Side-chain changes in a minibinder against methylmalonyl-CoA epimerase

The target is methylmalonyl-CoA epimerase from Candidatus Calescamantes bacterium.

Target sequence: MTAGFLPFSEHIGVAVNNLEEAEKKFEEVLGVKPSGRHRVETEGLTASFIWIGSTRIELLEPFSNDSAVKSFLEKRGEGIHHIAVQVDDFDRKLEELKNKGYRIIGPRIGATGKRVFFIHPKDFLGILLEIVEKGYREKTFEE

Starting binder: MSDEDLDEDDRFLLENILPTLMVRAYRAAAQRGGGGEALREVREEYRRARREVRREIRELRREQ

Backbone model:
């Protein structure tokens, strides 16, 4: 495969009990600092963003007992919450996985105008995998 | 394994689709300046996404 056709990580979500402690660990171990936080009111969580190269790490700390991330922490502990990957041929990937019997949630258009679908976690190693339609990687300034 | 255990596992794992979607929505709104219109669009997206995702999860359970 050529580099232009390989899946690329878009981000990795990580559920954490304490955002400050988690950010400190990333700084101590990898020398990276958070680039910002967002309060996600509808989901009762605060997200902190850390870049490792072109991959975004999203640290997810719940502030509400009703948060799905709170439930995740109670059942699984801290760790990888989900993985999101960009693909170049979204429609082909979707059809291919449906034909292979993967259970799909979606497709739907997300907040950035890109389409996404999810693979049922029982069909992907117990991990919530999001497939994201690639948009701007095709428009490079210069080769 | 009981039906309740299977339902809890499916609901637990699949309910985390909404956090995944909404973190992206809030990030996008902040990149547009985070104004009142951007936040209203986020809340509309939330209501729509919640309804659609829950419906699809129910449909998957019936097909099992």

Every structure and binding outcome here comes from a prediction, and none is measured.

The first step is A28E in the binder's first helix, where the alanine only grazes the target's T112. Predicted affinity decreases sharply, so the starting design stays. The glutamate rests against T112, while binder P19 loses the target's A68. A charged group with no salt-bridge partner is probably costly in this spot.

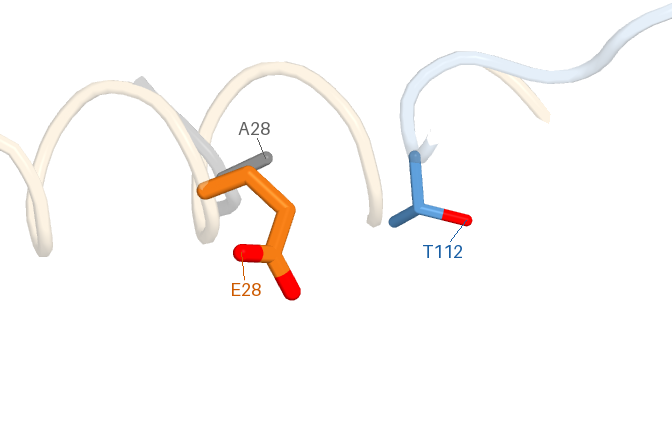
A28E beside the target's T112, with the old side chain gray, the new one orange and target residues blue. Dashes in these pictures mark polar contacts in a single prediction; the description keeps to bonds found in a majority of the models.

Next come Y46G and L60F in the second helix. Y46 lies against the target's T42, and L60 against its R103 and I105. The result is a predicted loss, and both are dropped. Glycine holds no steady contact, and phenylalanine keeps only R103. Either lost contact could matter, as could glycine's tendency to loosen a helix.

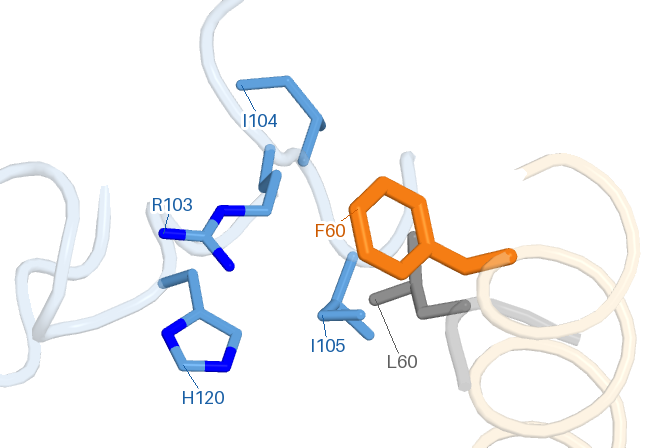
L60F with the target's R103, I104, I105 and H120.

The following step combines M22F, E45V and E56Q. In the first helix, M22 touches the target's E43. In the second, E45 pairs with the target's R108 and touches A111, while E56 meets its I105 and hydrogen-bonds to the G106 backbone. The set is predicted to impair binding severely and is discarded. No reliable bound arrangement emerges. Removing two negative charges near R108 may contribute, but the changes cannot be separated.

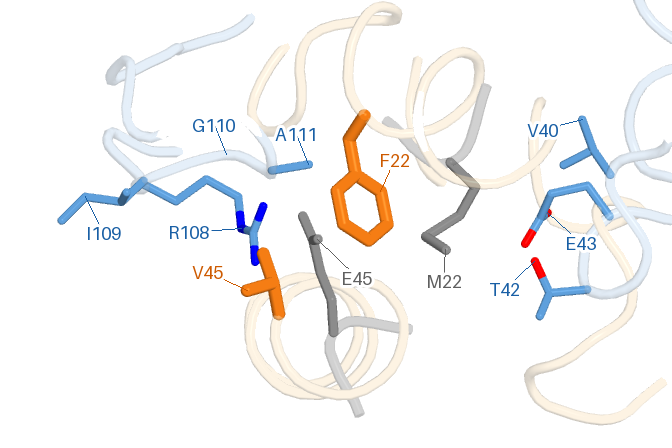
E45V and M22F overlaid on the earlier pose, near the target's E43, R108 and A111.

L21Y, V23L and L60Y each enlarge a hydrophobic side chain. L21 sits on the target's R108 and F118, V23 on its A47 and F49, and L60 on its R103 and I105. Together they give a large predicted loss and are rejected. The binder's placement becomes uncertain, so crowding is only a guess.

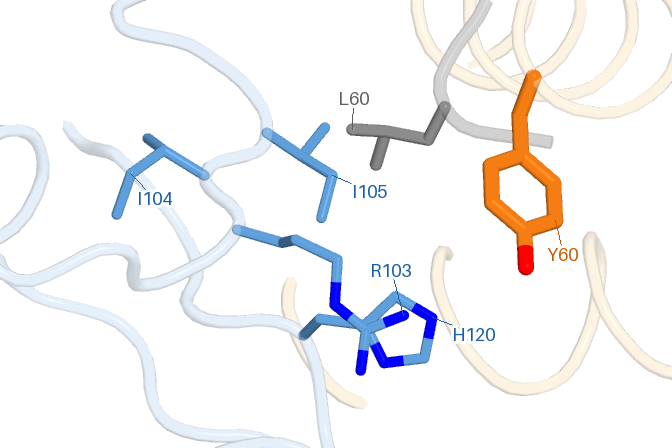
L60Y overlaid on the earlier pose, near the target's R103 and I105.

P19R, E52D and E56L are tried together. P19, in the first helix, touches the target's E43, A68 and V69. E52, in the second, forms a salt bridge with its R108, and E56 contacts its I105 and G106. This is predicted to be very damaging, and none is kept. There is no dependable structure to inspect, though a shorter acid at 52 and no acid at 56 could weaken the attraction to R108.

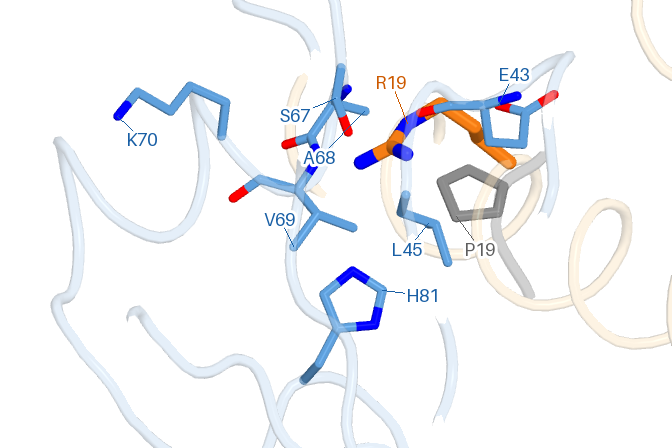
P19R overlaid on the earlier pose, near the target's E43, A68 and V69.

E45F on its own replaces the glutamate that pairs with the target's R108 and touches A111. Predicted affinity decreases steeply, leaving the starting design in place. The complex cannot be modelled with confidence. In this sequence, the ring apparently cannot make up for the missing salt bridge.

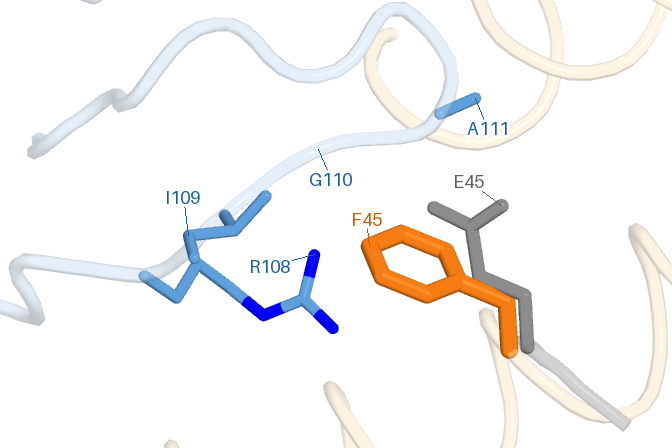
E45F overlaid on the earlier pose, near the target's R108, G110 and A111.

F12L changes a first-helix residue lying against the target's F72, K75 and R76. It is predicted to improve binding and becomes the best design so far. Leucine only brushes K75, while at the binder's far end I57 gains the target's I105, and E56 shifts from I105 to G106. The smaller side chain may let the binder settle differently, since the local contacts do not explain the gain.

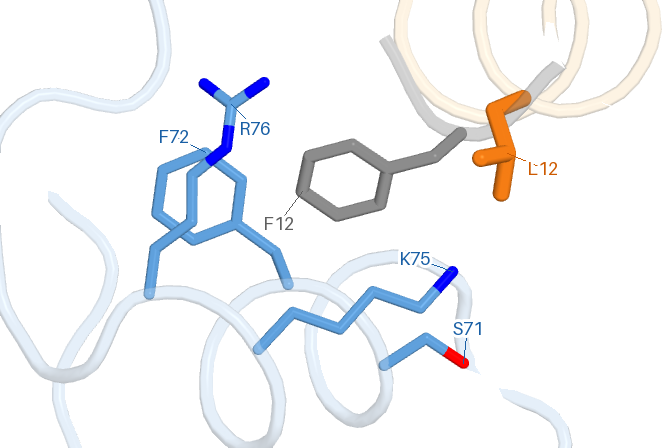
F12L with the target's S71, F72, K75 and R76.

On that design come N16M, E45F and Y46R. N16, in the first helix, hydrogen-bonds to the target's H81, E45 pairs with its R108, and Y46 touches its T42. Predicted affinity increases, and all three are carried forward. M16 nestles among the target's F72, H81 and L128, a largely hydrophobic site that suits methionine. F45 covers the target's G110 and A111, and R46 keeps T42 while adding a salt bridge to E43.

Binder E56 now also pairs with R108, which may help explain why losing E45 is affordable here when it was costly before. No single change can take the credit.

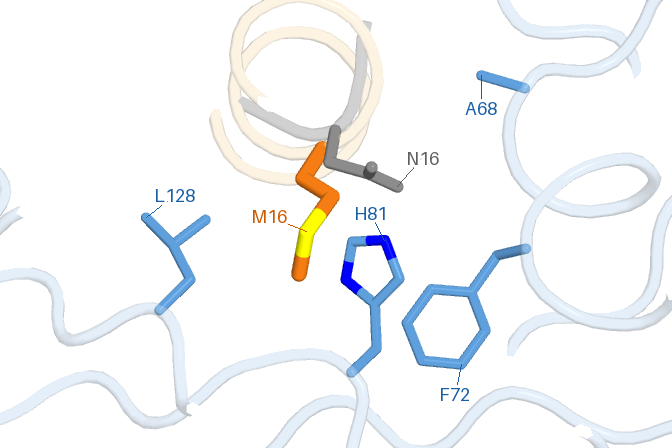
N16M with the target's A68, F72, H81 and L128.

The next step makes L18D, A25V and R46M. In the first helix, L18 and A25 lightly touch the target's E43 and A111 respectively, while R46 has its salt bridge to E43. A large predicted loss follows, and the set is dropped. No trustworthy pose results. Adding an acid near E43 while removing its positive partner is a plausible cause.

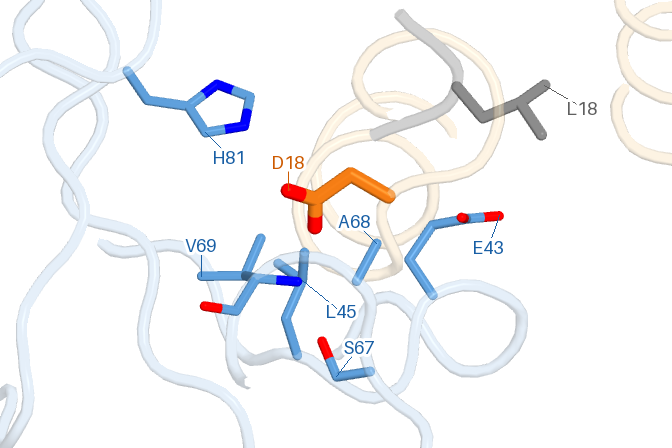
L18D overlaid on the earlier pose, near the target's E43, L45 and A68.

L13V and V53Q alter one residue in each helix. L13 contacts the target's I105, H120 and P121, and V53 leans on its R108. The pair is predicted to be harmful and is not kept. Valine no longer reaches I105, glutamine hardly meets R108, and binder L60 also lets go of I105. Thinner hydrophobic cover on that loop probably outweighs a new hydrogen bond from binder D10 to the target's H120.

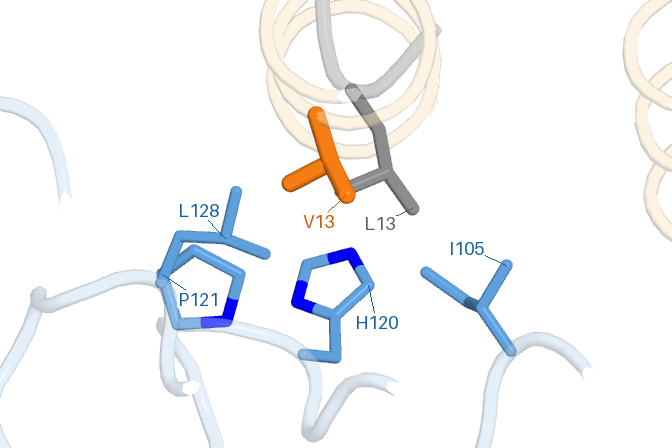
L13V with the target's I105, H120, P121 and L128.

T20V swaps a hydroxyl for a methyl group in the first helix, where threonine hydrogen-bonds to the target's H82 and presses against H82 and F118. The change is predicted to be tolerated, with no clear gain, so T20 stays. Valine keeps both packing contacts without the hydrogen bond, suggesting that shape matters more here than the hydroxyl.

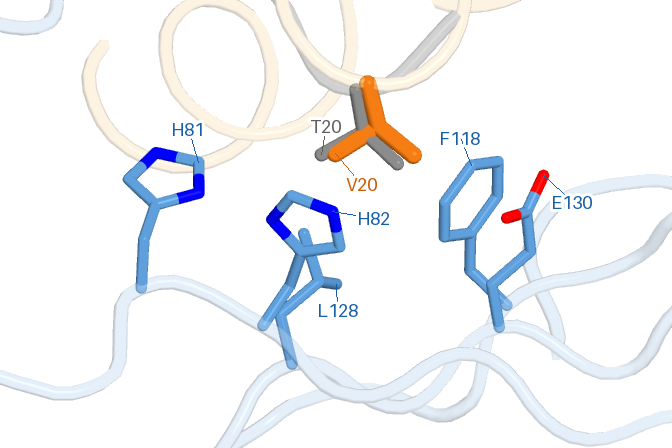
T20V with the target's H82, F118 and nearby residues.

Y26L replaces a first-helix tyrosine that lies on the target's V40 and T42 and hydrogen-bonds to the T42 backbone. Predicted affinity decreases, and the tyrosine is retained. Leucine touches only V40, and binder R27 stops packing against the target's R56. The ring's reach and its hydroxyl probably both help.

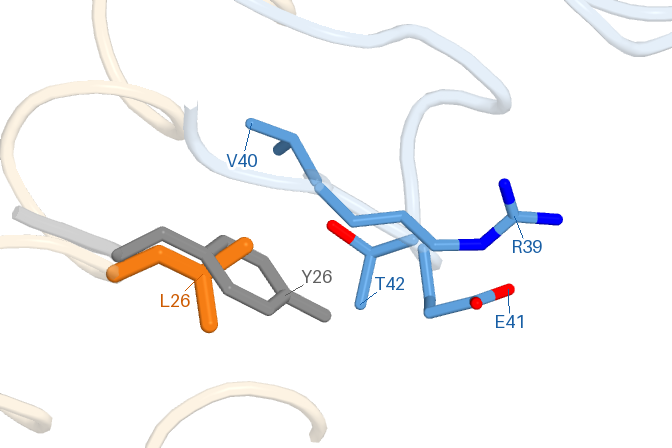
Y26L with the target's V40, E41 and T42.

P19K, R27M and E52Q follow. P19 now touches the target's V69, R27 in the same helix lies on its F49 and the like-charged R56, and E52 pairs with its R108. The combination is predicted to impair binding and is set aside. Lysine reaches the target's E43, L45, A68 and V69, and methionine keeps F49 and R56 without the repulsion. Glutamine, however, reduces the R108 salt bridge to a hydrogen bond, which may be the cost.

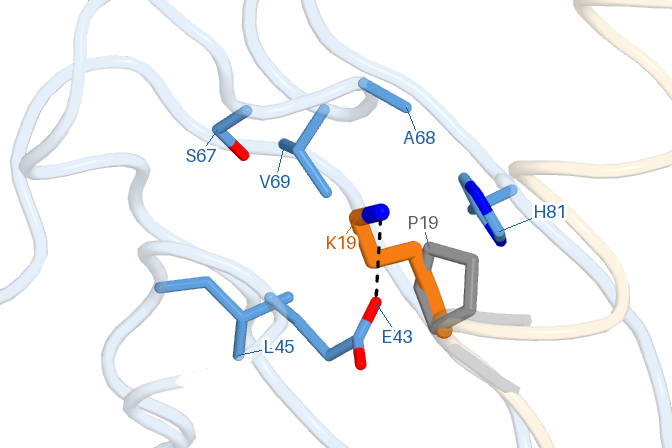
P19K with the target's E43, L45, A68 and V69.

P19A and R24Q both fall in the first helix. P19 contacts the target's V69, and R24 began with salt bridges to its E10 and E130 and a contact with T112. This pair is predicted to be advantageous and becomes the best design so far. Alanine just skims the target's E43, L45 and H81, while Q24 hydrogen-bonds to its R56 and E58. Binder L12 also settles on the target's S71 and F72, and R27 pairs with its E138.

Replacing proline may regularize the helix, and a neutral amide can serve both a basic and an acidic neighbor. Either could account for the gain.

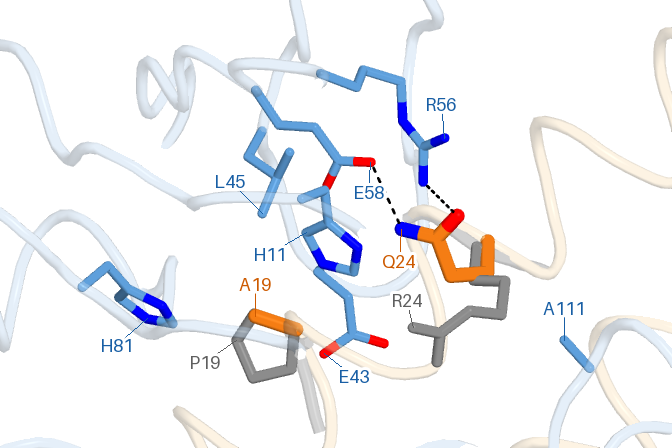
R24Q and P19A with the target's E43, L45, R56, E58 and H81.

F45H changes the ring covering the target's G110 and A111. It is predicted to be harmless but no better, and F45 stays. Histidine keeps G110, binder V53 gains the target's I105, and R27 loses the target's H38 and E138. In this background, a smaller, more polar ring seems sufficient.

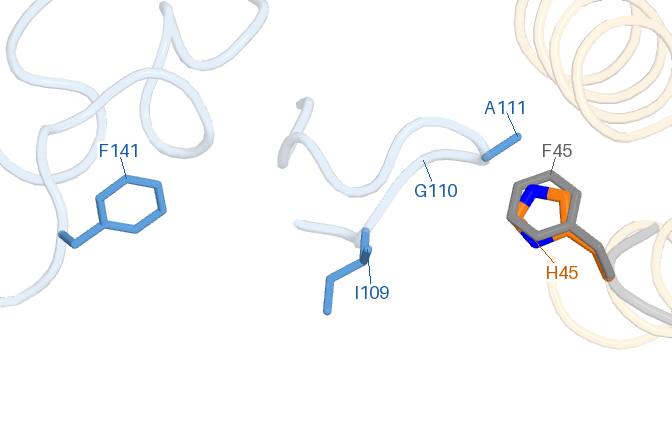
F45H with the target's I109, G110, A111 and F141.

Another step combines L12I, R32L and R46L. L12 sits on the target's S71 and F72, R32 in the first helix on its F141 and E142, and R46 on its T42 and E43. The predicted loss is large, and all three are rejected. Isoleucine touches K75 instead, L32 has no lasting contact, and L46 gives up the salt bridge. Binder Y26 also loses its hold on the target's T42, so the damage may be spread over several sites.

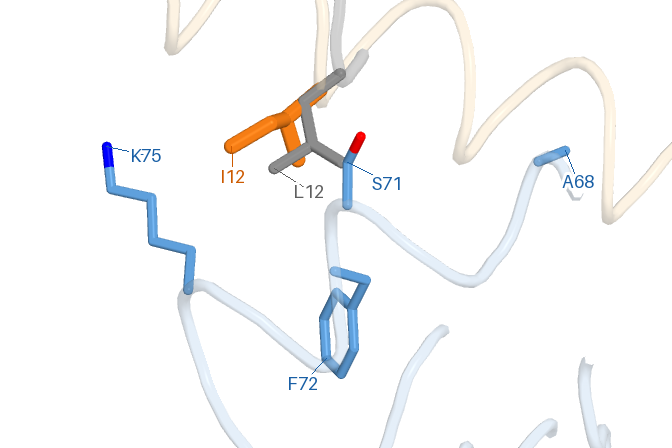
L12I with the target's A68, S71, F72 and K75.

The overall best design carries F12L, N16M, P19A, R24Q, E45F and Y46R. It shows a large predicted gain over the start, with a confidently modelled interface.

Final binder: MSDEDLDEDDRLLLEMILATLMVQAYRAAAQRGGGGEALREVREFRRRARREVRREIRELRREQ

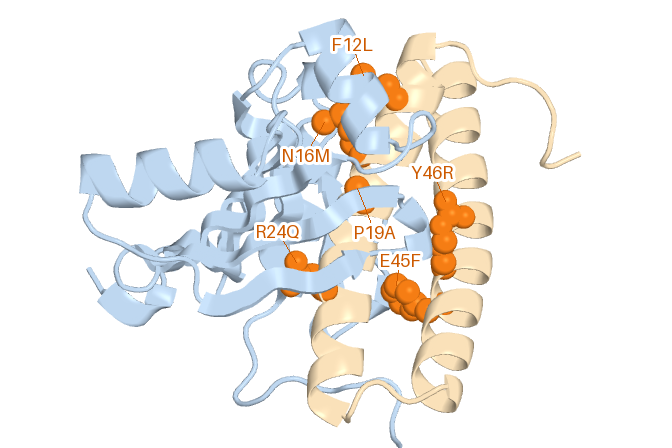
The final complex, with the target pale blue, the binder pale orange and the changed side chains as orange spheres.

The predictions favor a hydrophobic face on the first helix, with L12, L13, M16, I17, L21 and V23 covering the target's F72, I105, L128, F118 and F49. Single changes support leucine over phenylalanine at binder position 12, tyrosine over leucine at 26, and either threonine or valine at 20. Evidence from combined changes also favors alanine at 19 and glutamine at 24, the latter facing the target's R56 and E58.

On the second helix, the favored pattern has acids at 52 and 56 for the target's R108, arginine at 46 for its E43, and aliphatic residues at 57 and 60 for its I105. Phenylalanine or histidine suits position 45, but only in the context of the other retained changes. The predictions argue against glutamate at 28 and against E45F alone in the starting sequence. Less certainly, they disfavor aromatics at 60, long basic residues at 19, and removing the charge at 46 or 52.